# Changing a nanobody against pyridoxamine 5'-phosphate oxidase

The surface this nanobody covers on pyridoxamine 5'-phosphate oxidase from Enemella dayhoffiae spans two helical stretches, neighbouring strands and loops. It mixes charged side chains, hydrophobic patches and exposed backbone.

Target: MNDPVQELDESECWRLLGSQQVGRLATGAQPRPEIFPVNFVLDEGSIVFRTAPGNKLITLVINNQVAFEVDEYAAEASGWSVVCHGRAAIVEDAERIDRIAGLGLQPWVSTIKTHYVAIEVDEITGRRFNFGEQPEIEG

Starting nanobody: QVQLQESGGGLVQAGGSLRLSCAASGSIVSDYAMTWYRQAPGKQREWVATMNPNGITNYASSVEGRFTLSRDNAKNTVYLQMNSLKPEDTAVYYCNLNDGRRHYWGQGTQVTVSS

Nothing here is measured: all structures and outcomes are computed predictions. Numbering runs sequentially along each chain, without an antibody scheme. Target residues are labelled as such; all others belong to the binder, whose binding loops are CDR1, CDR2 and CDR3.

## Step 1: isoleucine in place of Gly100

Is this change likely to reinforce the interaction?

Result: No, it is predicted to undermine it badly. Gly100 in CDR3 makes a backbone-to-backbone hydrogen bond with target Gly45, and with isoleucine no reliable binding position emerges. Such a close approach may leave no room for a side chain. The starting design remains the running best.

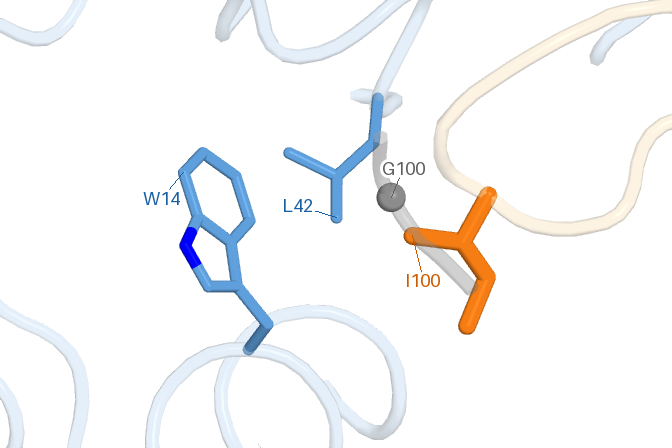
Isoleucine (new, orange) in place of Gly100 (old, gray), with target Trp14 and Leu42 (blue). Only one of the repeated predictions is pictured each time, with dashes for its possible hydrogen bonds; the text follows the consensus of the predictions, so the two can differ.

## Step 2: tyrosine in place of His103

Would this change help or hurt?

Result: It is predicted to help greatly. His103 in CDR3 hydrogen-bonds to target Asp43. Tyrosine keeps that bond and also rests against target Asp43, Glu44, Arg99 and Leu103, so its larger ring probably fills space that histidine leaves open. This becomes the running best.

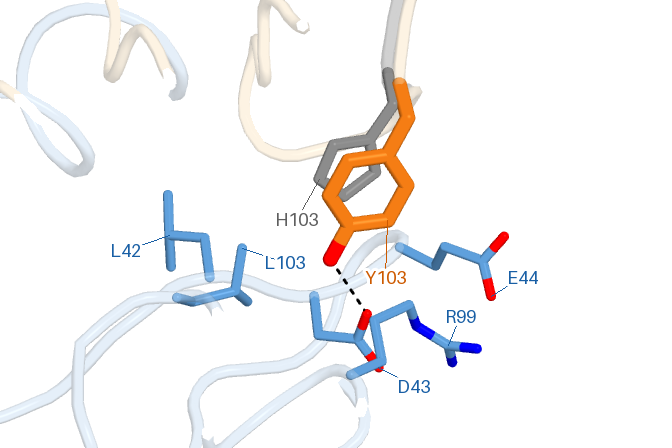
Tyrosine in place of His103, with target Asp43, Glu44, Arg99 and Leu103.

## Step 3: isoleucine, serine, isoleucine and serine in place of Thr50, Asn98, Gly100 and Arg101

Does binding survive these changes intact?

Result: No, predicted binding weakens sharply. Beforehand, Thr50 in CDR2 grazes the target, Asn98 in CDR3 hydrogen-bonds to the backbone of target Leu42, and Arg101 pairs with target Glu10, bonds to target Ser11 and lies against target Trp14. The variant cannot be placed reliably and is dropped. Isoleucine at 100 could suffice to explain this.

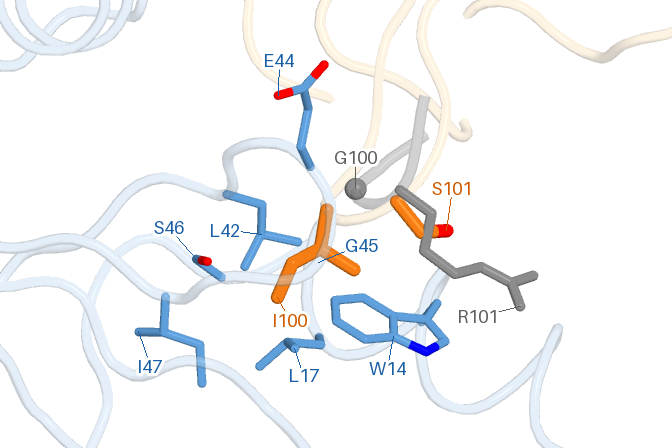
Ile100 and Ser101 overlaid on the earlier pose, with target Trp14, Leu42 and Gly45.

## Step 4: tryptophan in place of Tyr32

How would you describe the impact on binding?

Result: Negative, by prediction. Both rings sit against target Arg15 from CDR1, but framework Trp47 loses its hydrogen bond to the backbone of target Gly102. The bulkier ring may shift the nanobody. Tyr32 stays.

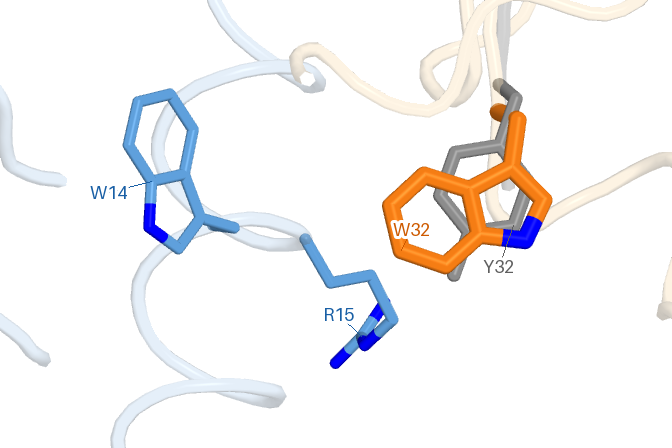
Tryptophan in place of Tyr32, with target Trp14 and Arg15.

## Step 5: aspartate in place of Gly100

What consequence do you predict for target engagement?

Result: Much weaker engagement is expected. Where glycine meets the backbone of target Gly45, aspartate yields no dependable complex. Charged and hydrophobic replacements both fare badly, suggesting a need for glycine's smallness or backbone freedom. Gly100 stays.

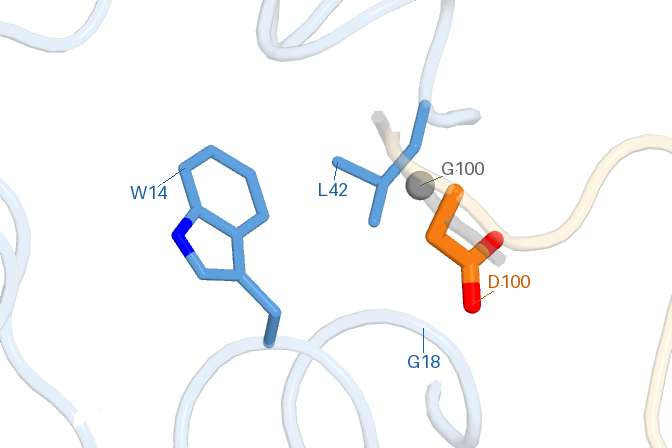
Aspartate in place of Gly100, with target Trp14, Gly18 and Leu42.

## Step 6: isoleucine, aspartate, arginine and glycine in place of Pro53, Asn54, Gly100 and Tyr103

If you ordered this variant, should it bind better or worse than the running best?

Result: Far worse; predicted binding drops. The changes remove CDR2 side chains touching target Ser19 and Gln21, along with the CDR3 glycine and the ring at 103. No trustworthy arrangement emerges, and the effects cannot be separated. None is kept.

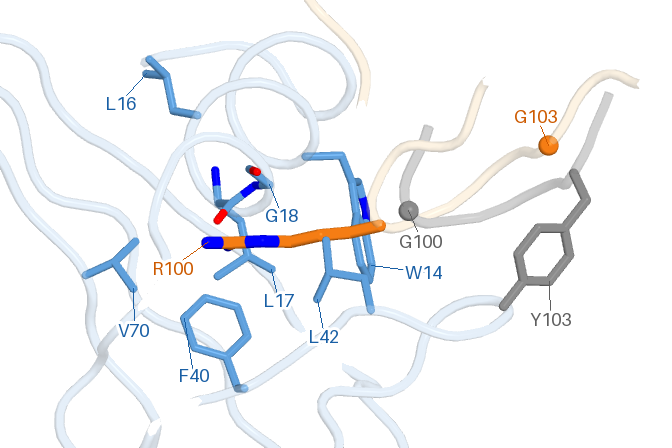
Arg100 and Gly103 overlaid on the earlier pose, with target Trp14, Phe40 and Leu42.

## Step 7: lysine, serine, lysine and glutamate in place of Tyr32, Asn52, Asn98 and Asp99

Are these changes likely to reinforce the interaction?

Result: No, the modelled interaction is severely undermined. In the running best, Tyr32 meets target Arg15, Asn52 and Asn98 hydrogen-bond to target Gln21 and Leu42 respectively, and Asp99 brushes target Trp14. The variant finds no convincing placement and is dropped. Repulsion between Lys32 and target Arg15 may contribute, but is not isolated.

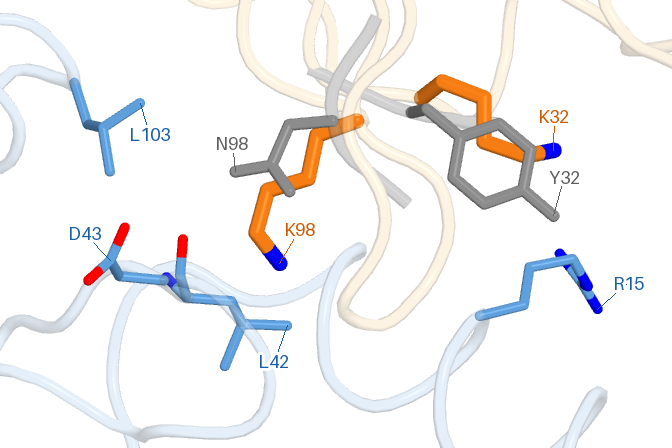
Lys98 and Lys32 overlaid on the earlier pose, with target Arg15, Leu42 and Asp43.

## Step 8: threonine, phenylalanine, arginine and leucine in place of Asn98, Asp99, Gly100 and Tyr103

Would these changes help or hurt?

Result: They are predicted to hurt greatly. The CDR3 residues that hydrogen-bond to target Leu42, Asp43 and Gly45 are replaced together, leaving the nanobody's position uncertain. No single change can be blamed, and the running best stands.

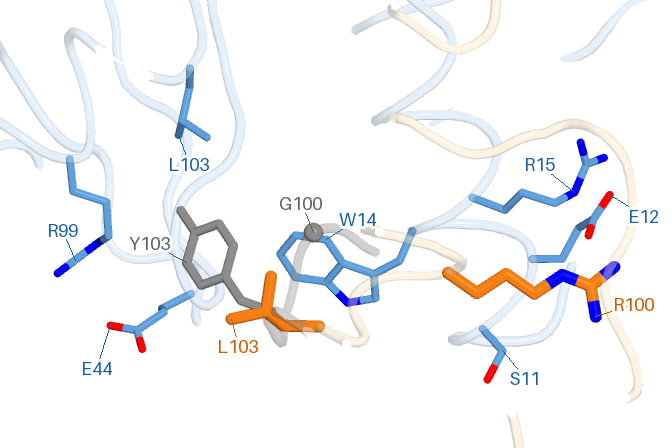
Leu103 and Arg100 overlaid on the earlier pose, with target Trp14, Glu44 and Arg99.

## Step 9: lysine in place of Asn54

Does binding survive this change intact?

Result: Yes, and it is predicted to improve. Both side chains lie against target Gln21, so that contact does not explain the gain. Lysine's positive charge may suit nearby target Glu72. Lys54 joins the running best.

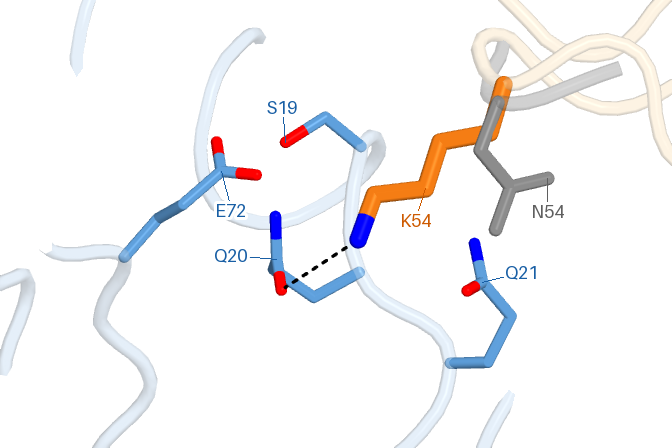
Lysine in place of Asn54, with target Gln21 and Glu72.

## Step 10: tyrosine in place of Lys54

What impact on binding would you expect?

Result: Strongly negative, as modelled. Tyrosine leans on target Ser19 instead of target Gln21, and Gly100 loses a backbone hydrogen bond with target Glu44. A bulky neutral ring may fit here less well than asparagine or lysine. Lys54 stays.

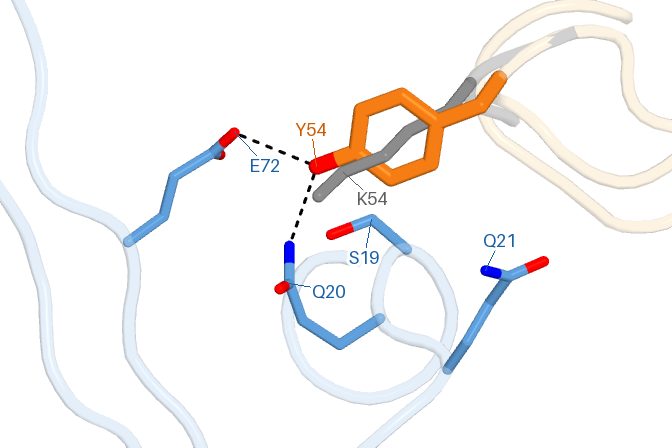
Tyrosine in place of Lys54, with target Ser19, Gln21 and Glu72.

## Step 11: glutamate in place of Asn98

What does this change mean for target engagement?

Result: Far weaker engagement is predicted. Asn98 bonds to the backbone of target Leu42, whereas the variant has no credible docked position. Glutamate is longer and cannot donate a hydrogen bond as asparagine's amide can, which may explain the loss. Asn98 stays.

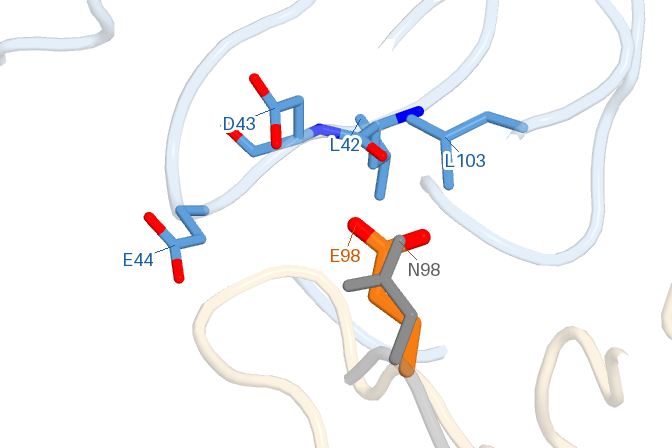
Glutamate in place of Asn98, with target Leu42, Asp43 and Glu44.

## Step 12: valine, tryptophan, glutamine and tyrosine in place of Ala33, Asn52, Ile56 and Asn58

Should this variant bind better or worse than the running best?

Result: Better; predicted binding improves. In CDR2, Asn52 only skims target Gln21, while tryptophan settles against target Gln21 and Val41. The other three positions previously lack steady contact. Now Tyr58 lies against target Gln21 and hydrogen-bonds to it, Gln56 brushes it, and Val33 in CDR1 grazes target Gly18.

Hydrogen bonds from Thr50 and Gly100 to the backbone of target Gly102 and Glu44, respectively, are lost. The new rings may compensate, though no change is isolated. All four enter the running best.

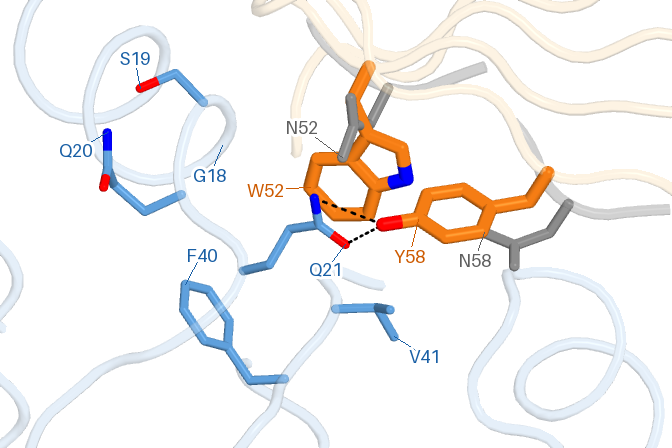
Tryptophan and tyrosine in place of Asn52 and Asn58, with target Gln21 and Val41.

## Step 13: lysine, leucine, aspartate and phenylalanine in place of Tyr32, Tyr58, Gly100 and Tyr103

Is this set likely to reinforce the interaction?

Result: No, it is expected to undermine it heavily. It removes the ring beside target Arg15 and the hydroxyls available to target Gln21 and Asp43, and no reliable complex emerges. Aspartate at 100, damaging alone, may be enough. The set is discarded.

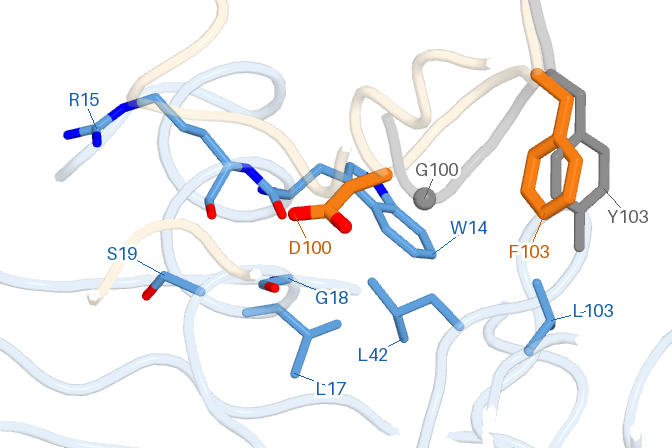
Phe103 and Asp100 overlaid on the earlier pose, with target Trp14, Leu42 and Leu103.

## Step 14: threonine in place of Asn98

Would this change help or hurt?

Result: It hurts greatly in the prediction. Threonine only brushes target Leu103, probably being too short to keep the bond to target Leu42. Asp31 loses its salt bridge and packing with target Arg15, and Pro53 leaves target Ser19. Thr50, Trp52 and Gly100 gain hydrogen bonds to target backbone, suggesting a shifted but poorer fit. Asn98 stays.

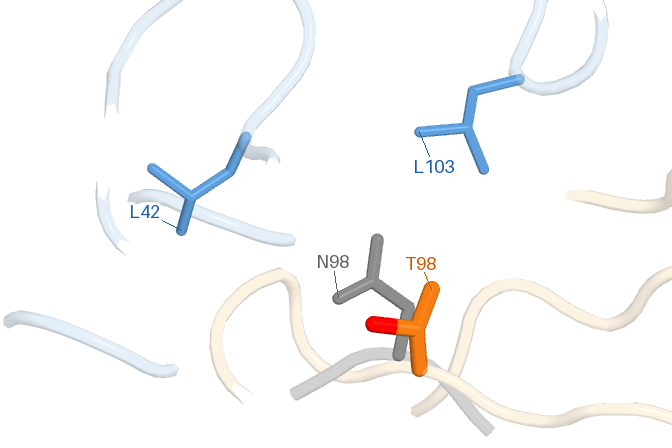
Threonine in place of Asn98, with target Leu42 and Leu103.

## Step 15: proline in place of Asp99

Does binding survive this change intact?

Result: No, predicted binding weakens. Aspartate grazes target Trp14, proline grazes target Trp14 and Leu42, and Gly100 regains its bond with target Glu44. These contacts do not explain the decline; proline may constrain CDR3 unfavourably. Asp99 stays.

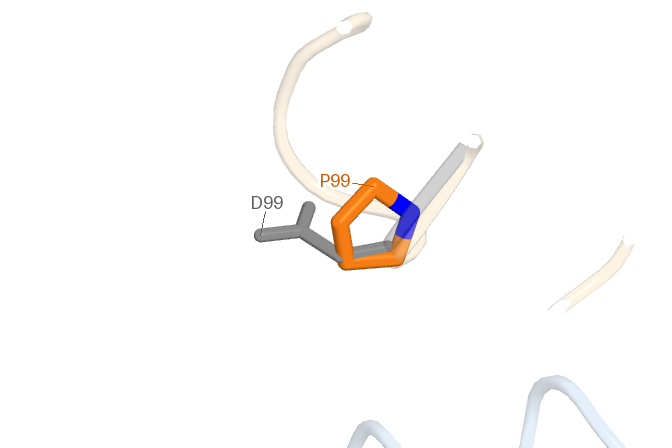
Proline in place of Asp99, with no target residue near enough to draw.

## The overall best design

The design from step 12 is predicted to bind far better than the start. It carries Val33, Trp52, Lys54, Gln56, Tyr58 and Tyr103, and its confidently modelled interface includes a salt bridge from Lys54 to target Glu72.

Final nanobody: QVQLQESGGGLVQAGGSLRLSCAASGSIVSDYVMTWYRQAPGKQREWVATMWPKGQTYYASSVEGRFTLSRDNAKNTVYLQMNSLKPEDTAVYYCNLNDGRRYYWGQGTQVTVSS

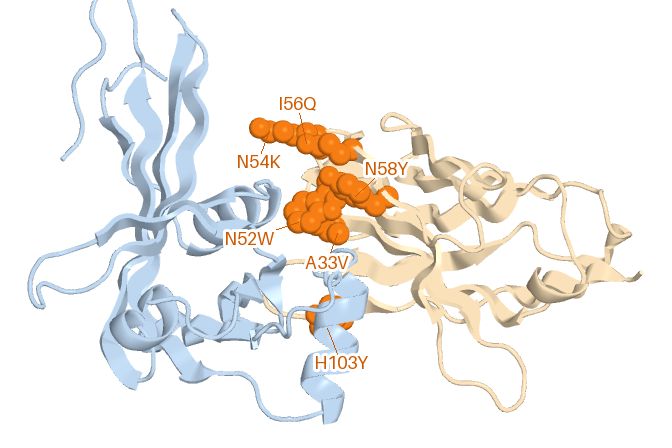
The final complex, with the target pale blue, the binder pale orange and changed side chains as orange spheres.

## What this target wants

In CDR3, the predictions favor asparagine at 98 and glycine at 100, bonding to the backbone of target Leu42 and Gly45. They also favor tyrosine at 103, which bonds to target Asp43 while covering the adjacent surface. In CDR2 they favor lysine at 54 near target Glu72 and, as part of a combined change, aromatic rings at 52 and 58 around target Gln21.

Asp31 and Tyr32 hold target Arg15, and Arg101 meets target Glu10 and Trp14, although Asp31 and Arg101 are never changed alone. The predictions argue against side chains at 100, replacements for Asn98, tryptophan at 32, tyrosine at 54 and proline at 99.